Mutating a minibinder against a bacterial YhcH/YjgK/YiaL family protein

The binder covers a surface of strands and loops on this bacterial YhcH/YjgK/YiaL family protein, where a hydrophobic patch of phenylalanine and isoleucine lies among acidic and basic side chains. The structures and binding effects below all come from prediction, so treat them as plausible estimates that nobody has measured.

Target sequence: MIIDNLKNAKLYYNLNDRMARAFKFLDERDLAKLEVGKHEIEVDNIYASVEEYQTKPKEEGRWEGHRKYLDIQYMIKGQELMGCTDLAGMKVIEEYSQEKDILFLEGEGNFFTIKAGNFAIFMPQDIHMPCRAVDQAESVKKVVVKVKL

Starting binder, 63 residues: GKKERFIRRAKIYFDYLQDRKFLKSDEEYEKYFNEFLKEYNEEKVKTFAELMDAADDFVEKNR

Modelled complex:
């Protein structure tokens, strides 16, 4: 898991070219005005999902993992807790689905507050639980950029 | 047993659908989750992959 401010995004461009393109998409736009929904950045390889929602209690969250796409989750407005842990010590409760690019797990992990202006990067080995309330439910606007490996 | 596993899997996936904003309110969640459990069961849906497809189809058809 990487947590950083969007102003530092260039430090991560060399991880791969698609990540650089994903961060440039975020840098080149007034994200507060970006419409809710799916935005294609590179067909089949990079898309952004812009979401608005109320955060929910940590206890209602589900641990998830991916294998085909990594996540860049950027907080446009508000804040949330994002859980992260590795696969070790986790119990797989639903096996990986190729079609949905997801598996579900249970176990324990660490939670981090992600505030507006910051992003988290979840690599395939980063088991994560986003969308959690810091203290009480609050409104957020977030963009999740999916980048195919 | 099989029934309990089916209900647990349905709850996992409907929680995920709500977190990803396919279900926009707690009222919509309760409605579609309860209706899904009435229409589907452990004999009609045997794998988690089948459950996810059935739930996606169910929510789409009933919106």
């Amino acid at each position: 898991m990487i947590i950083d401010n969007l102003k530092n995004a260039k430090l991560y461009y060399n991880l791969n070219d698609r990540m650089a393109r994903a961060f440039k998409f975020l840098d080149e736009r007034d994200l507060a005005k970006l419409e809710v929904g799916k935005h294609e950045i590179e067909v089949d390889n990079i898309y952004a999902s812009v979401e608005e929602y109320q955060t929910k209690p940590k206890e209602e969250g589900r641990w998830e993992g991916h294998r085909k796409y990594l996540d860049i989750q950027y907080m446009i407005k508000g804040q949330e807790l994002m859980g992260c842990t590795d696969l070790a010590g986790m119990k797989v409760i639903e096996e990986y689905s190729q079609e949905k690019d997801i598996l579900f797990l249970e176990g324990e992990g660490n939670f981090f507050t992600i505030k507006a202006g910051n992003f988290a990067i979840f690599m395939p080995q980063d088991i994560h639980m986003p969308c959690r309330a810091v203290d009480q439910a609050e409104s957020v606007k977030k963009v999740v950029v999916k980048v195919k490996l | 047993g099989k029934k309990e596993r089916f209900i647990r899997r349905a709850k996992i996936y409907f929680d995920y659908l709500q977190d990803r904003k396919f279900l926009k309110s707690d009222e919509e969640y309760e409605k579609y989750f309860n209706e899904f459990l009435k229409e589907y069961n452990e004999e009609k849906v045997k794998t988690f992959a089948e459950l996810m497809d059935a739930a996606d189809d169910f929510v789409e058809k009933n919106r």

The binder meets the target mainly through helices 1 and 3, with its I12, Y16 and F48 gathered around target F104. Each candidate is made from the baseline, meaning the best design so far, and is compared with it. Mutations always refer to the binder.

The first candidate combines D15W and Y16E in helix 1. Binder D15 forms a salt bridge with target R62, while binder Y16 rests against target I102 and F104. Against the target, the pair makes for a worse predicted binder, and the baseline stays. The model cannot place the variant reliably, so its new contacts are unknown. Removing a charge partner and putting a carboxylate against a hydrophobic patch could each be costly.

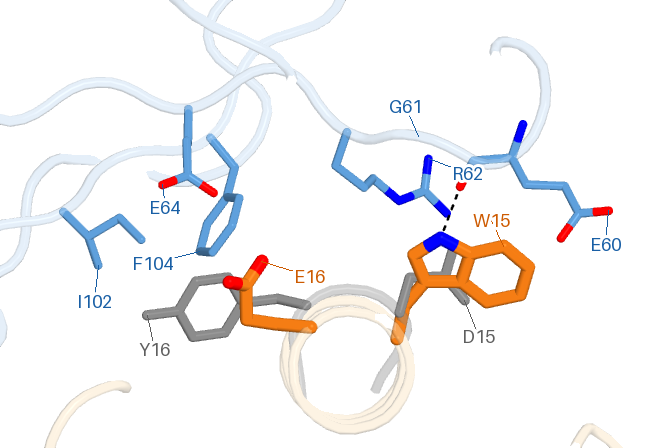
D15W and Y16E near target R62, I102 and F104, with old side chains in gray, new ones in orange and target residues in blue. In every panel, a dashed line is a polar contact in that particular model; the text counts only contacts that most of the models share.

Next come R9E and M52I. R9 in helix 1 lies against target E94 and pairs with its charge, and M52 in helix 3 leans on target K100. The computed result is weaker binding, so neither is kept. No dependable pose emerges, but a glutamate would be expected to repel E94, and the shorter, branched isoleucine may lack methionine's reach.

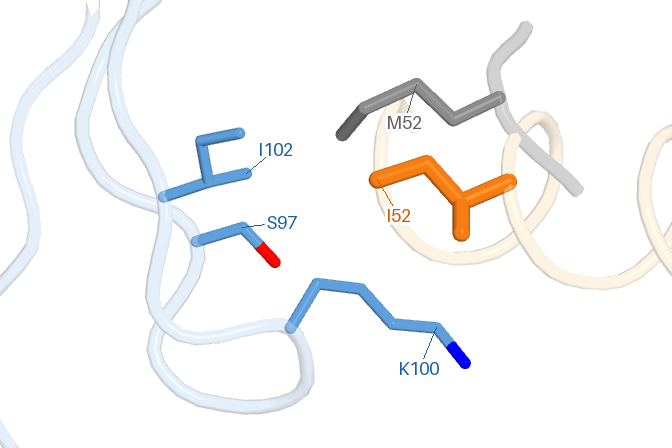
M52I beside target S97, K100 and I102.

I7V and D19N both fall in helix 1, where I7 has no consistent target contact and D19 makes a salt bridge with target R132. When binding is evaluated, the combination is predicted to hurt, and it is dropped. The variant's placement is uncertain. Asparagine keeps aspartate's shape without its charge, which would weaken the pairing with R132, though I7V may contribute too.

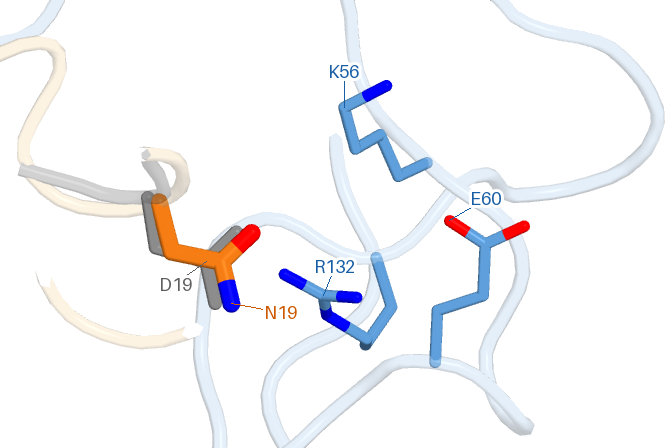
D19N overlaid on the earlier pose, near target K56, E60 and R132.

Another candidate pairs Y13D in helix 1 with D56S in helix 3. Binder Y13 only grazes target K100, while binder D56 forms a salt bridge with it. Were the binder to take on both, the expected result would be a loss of binding, so the baseline holds. With no trustworthy pose, I can only suggest that serine gives up the charge pairing, or that aspartate, a poor helix former, unsettles helix 1.

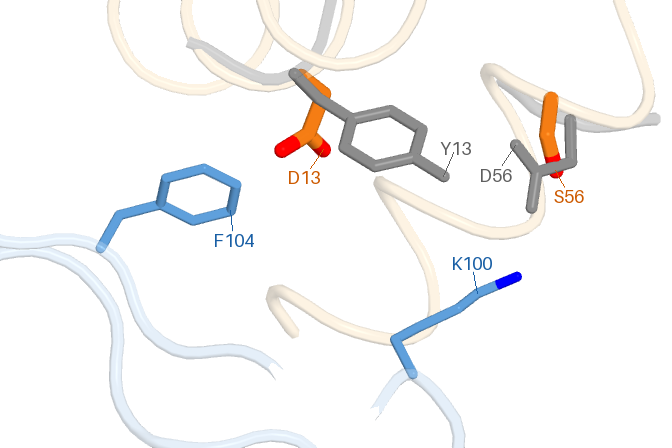
Y13D and D56S overlaid on the earlier pose, with target K100 and F104.

Now take R20E with D56G. R20 in helix 1 pairs with target E64 but also sits near the like charge of target K142, and binder D56 again starts out paired with target K100. The modelled complex binds less tightly than the baseline, and both mutations are discarded. Its geometry is unresolved. Glutamate might suit K142, but it would face the acidic E64, while glycine removes a charge and tends to loosen a helix.

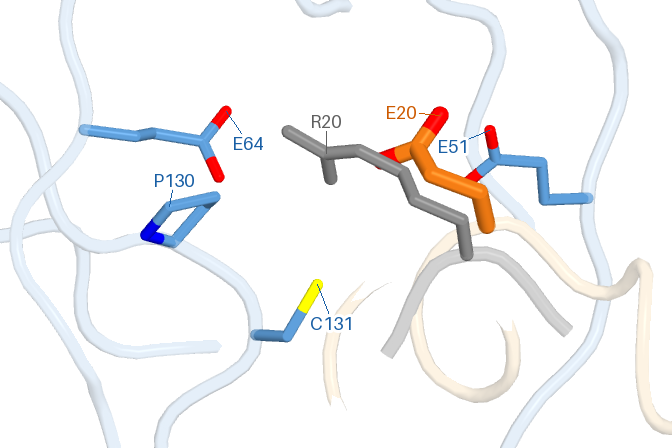
R20E near target E51, E64, P130 and C131.

Q18L in helix 1 comes together with D53K in helix 3. Binder Q18 lies against target K56, and binder D53 has a salt bridge with target K100. For this variant, the predicted strength of binding stays about the same, and the baseline is retained. One might expect a penalty for putting lysine beside lysine. There is no reliable pose to explain its absence, so this is weak evidence that either mutation is harmless.

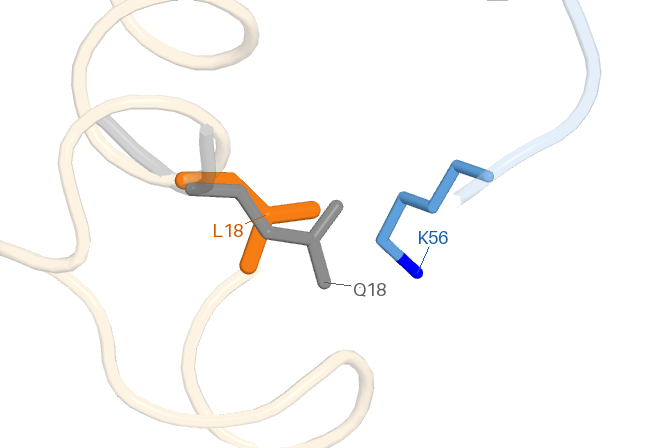
Q18L beside target K56.

Y16F and R20A change the helix 1 residues that touch target I102 and F104 and pair with target E64, respectively. Together they make for a worse binder in the prediction and are left behind. The model does not settle on a pose. Phenylalanine keeps the ring, while alanine removes the charge and most of the side chain, so I suspect R20A more, but the effects are not separated.

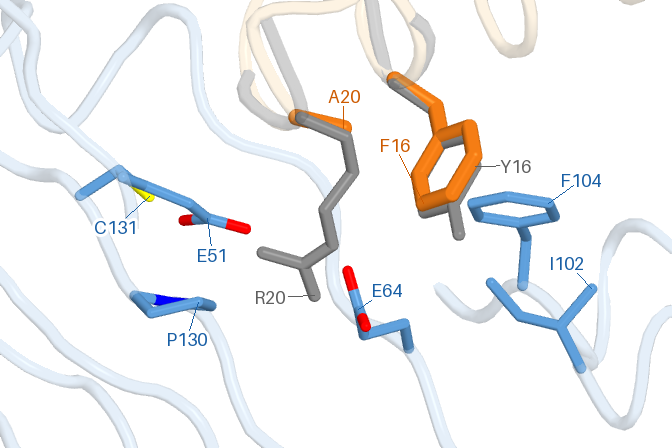
Y16F and R20A overlaid on the earlier pose, with target E51, E64, I102 and F104.

L23I sits in the loop after helix 1, where the leucine has no lasting contact with the target. Computed binding is essentially unaltered, and the mutation is not adopted. Isoleucine also stays off the target, but binder R20 switches its salt bridge from target E64 to target E51. Trading one glutamate for another may be roughly even here.

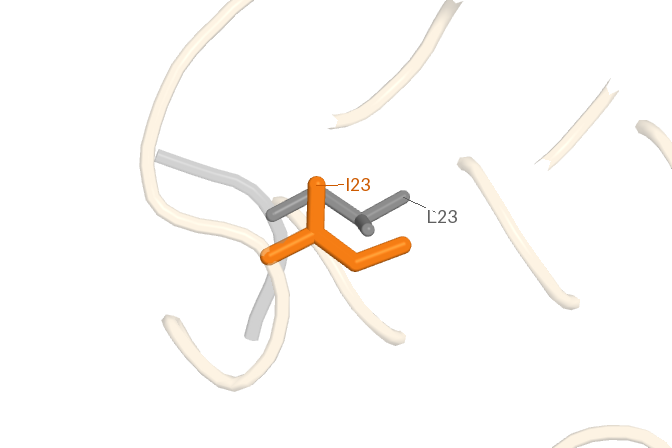
L23I, with no target residue close enough to be drawn.

F48L changes a helix 3 residue whose ring lies against target E94 and F104. Evaluated for binding, it is predicted to help, and it becomes the baseline. Leucine keeps the F104 contact and gives up E94. Binder A49 now reaches target E99 and K100, while binder D56 loses its salt bridge with K100. The smaller side chain may let helix 3 settle differently while still covering the hydrophobic patch.

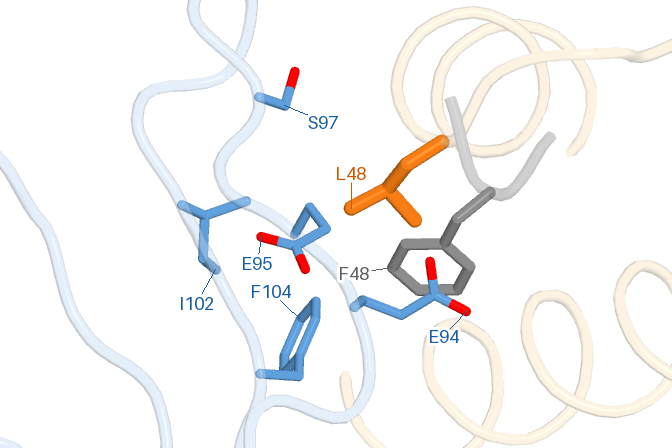
F48L among target E94, S97, I102 and F104.

On that background Q18L is tried alone, again replacing the glutamine that lies against target K56. Were the binder to take it on, the model expects a large loss of binding, so glutamine stays. No credible pose results. A polar amide may suit the lysine's surroundings better than leucine, but the mutation looked neutral alongside D53K on the starting design, so any such preference seems to depend on context.

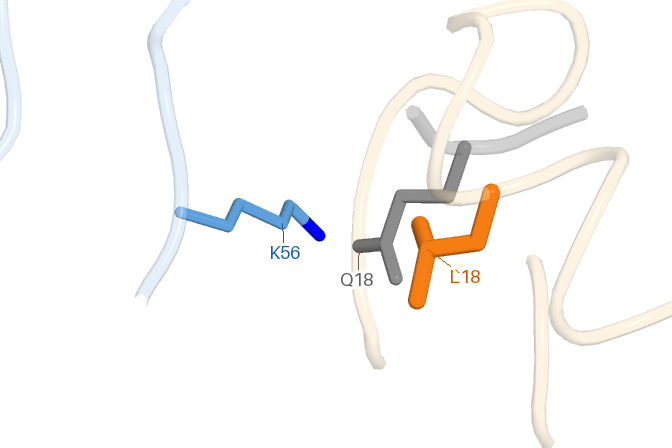
Q18L next to target K56.

R20Y replaces the arginine that pairs with target E64. The resulting complex is predicted to bind less tightly than the baseline, which is kept. Tyrosine hydrogen bonds to E64 and rests against target P130 and C131, while binder K21 loses touch with target Y53. These new contacts apparently do not make up for what is lost. Since the candidates containing R20E and R20A also fell behind, a positive charge probably suits this acidic spot.

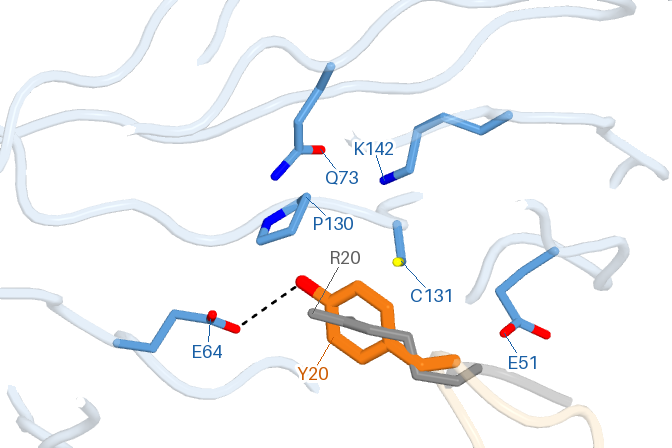
R20Y near target E51, E64, P130 and C131.

L48Y and A49M are neighbors in helix 3, where L48 touches target F104 and A49 touches target E99 and K100. For this variant, predicted binding shrinks sharply, and neither is carried forward. It cannot be positioned with confidence. Methionine may crowd a gap that fits alanine, or tyrosine's hydroxyl may be poorly accommodated. The starting design fits phenylalanine at 48, so a ring alone is unlikely to be the explanation.

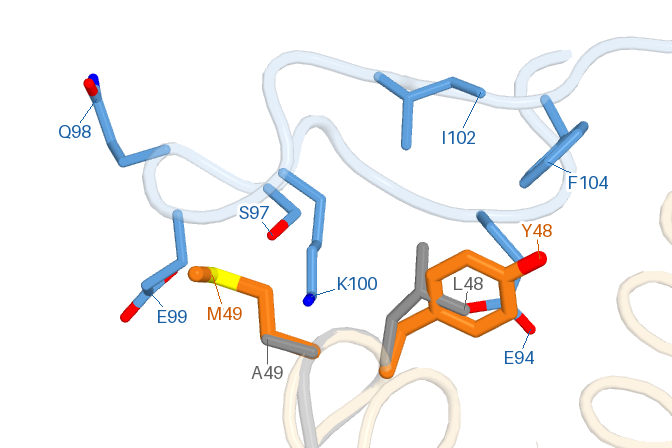
L48Y and A49M overlaid on the earlier pose, near target E99, K100 and F104.

D19N returns, this time with K21R. In the baseline, binder D19 touches target C131 and pairs with target R132, while binder K21, in the loop, lies against target E52 and Y53. The two mutations make for a far worse predicted binder and are set aside, with no clear pose to inspect. Both candidates containing D19N lose ground, which suggests the charge matters, although it is never changed alone.

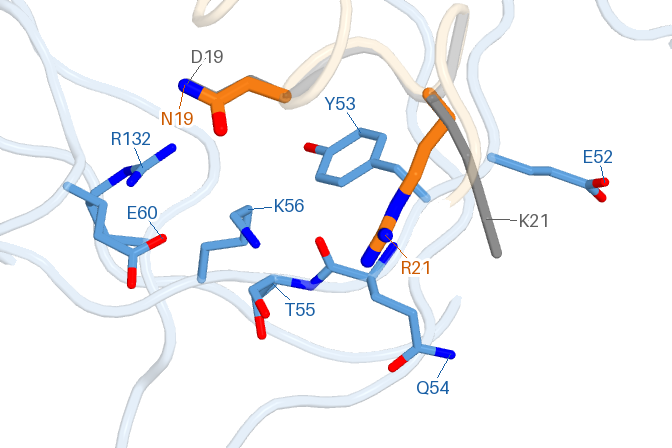
D19N and K21R overlaid on the earlier pose, with target E52, Y53 and R132.

F14L in helix 1 is combined with L48F. Binder F14 makes no regular target contact, and binder L48 touches target F104. The computation gives much tighter binding, and this becomes the baseline. The restored F48 meets target E94 as well as F104. Binder R20 gains contact with target E51 and C131, and binder D56 pairs with target K100 again, while the contacts of binder K21 with target Y53 and binder A49 with target K100 disappear.

Because L48F undoes F48L, this design differs from the start only by F14L, which therefore gets the credit for the predicted gain over the start. Yet L14 has no regular target contact either. My inference is that it changes the binder's internal packing and so how helix 1 is presented.

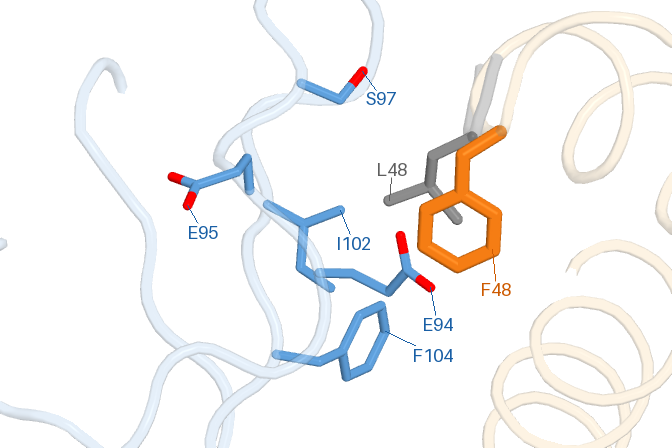
L48F among target E94, S97, I102 and F104.

L23I is now tried on this baseline, where the loop leucine still makes no consistent target contact. The evaluation predicts that it hurts binding badly, so leucine remains. Isoleucine stays off the target too, but binder R20 loses its contacts with target E51, E64 and C131. Binder Y13 gains target F104 and binder K21 regains target Y53, apparently without compensating. Branching near the backbone may shift the loop and R20 with it. In the earlier, neutral case R20 found another glutamate, whereas here it does not.

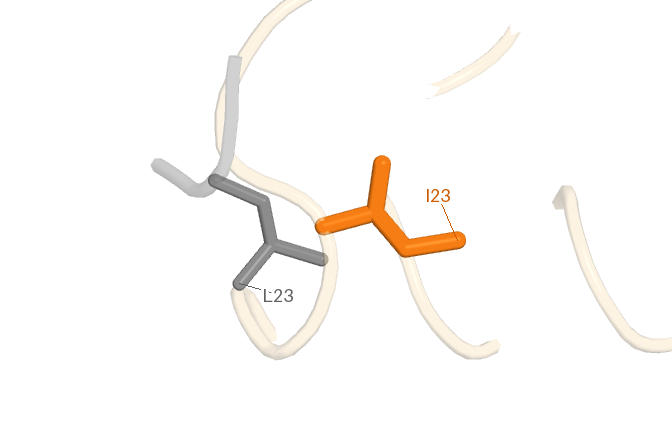
L23I, shown without target residues because none is close enough.

K21G and V45L are both loop mutations. Binder K21 now only brushes target E52 and Y53, and binder V45 has no persistent target contact. Were the binder to adopt both, the predicted result would be improved binding, so both enter the baseline. G21 is just as marginal at the interface and L45 stays off the target, so the contacts do not explain the gain. Glycine may ease the turn after helix 1, or leucine may pack better within the binder.

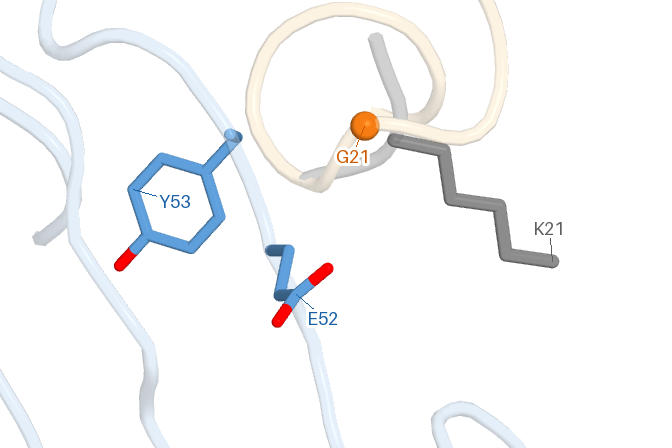
K21G beside target E52 and Y53.

That design is the best overall. It carries F14L, K21G and V45L, has a confidently modelled interface, and is predicted to bind far better than the start.

Final binder: GKKERFIRRAKIYLDYLQDRGFLKSDEEYEKYFNEFLKEYNEEKLKTFAELMDAADDFVEKNR

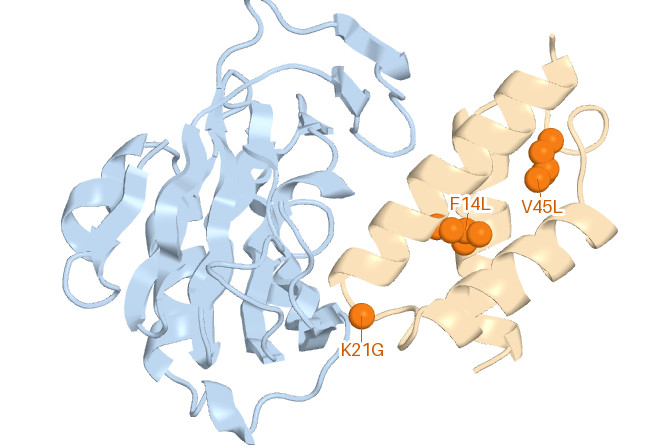
The whole final complex, with the target in pale blue, the binder in pale orange and side chains that differ from the start as orange spheres.

For this target, the predictions favor hydrophobic side chains at binder positions 12, 16, 48 and 52, covering target F104 and I102. Position 48 takes phenylalanine or leucine, with a small alanine beside it at 49. Around that patch they favor complementary charges: binder R8 and R9 for target E94, binder R20 for target E64, and binder D15, D19 and D26 for target R62, R132 and K56, respectively. Binder D53 and D56 pair with target K100, though those bridges look more negotiable. Several of these positions were never mutated or only changed in pairs, so their roles rest largely on the modelled contacts.

The predictions argue against removing or reversing the helix 1 charges, putting an acid on the hydrophobic patch, enlarging 48 and 49 together, and using leucine at 18 or isoleucine at 23. At the edge of the interface and behind it, they favor leucine at 14 and 23, and glycine at 21 together with leucine at 45, probably because these help hold the contacting side chains in place.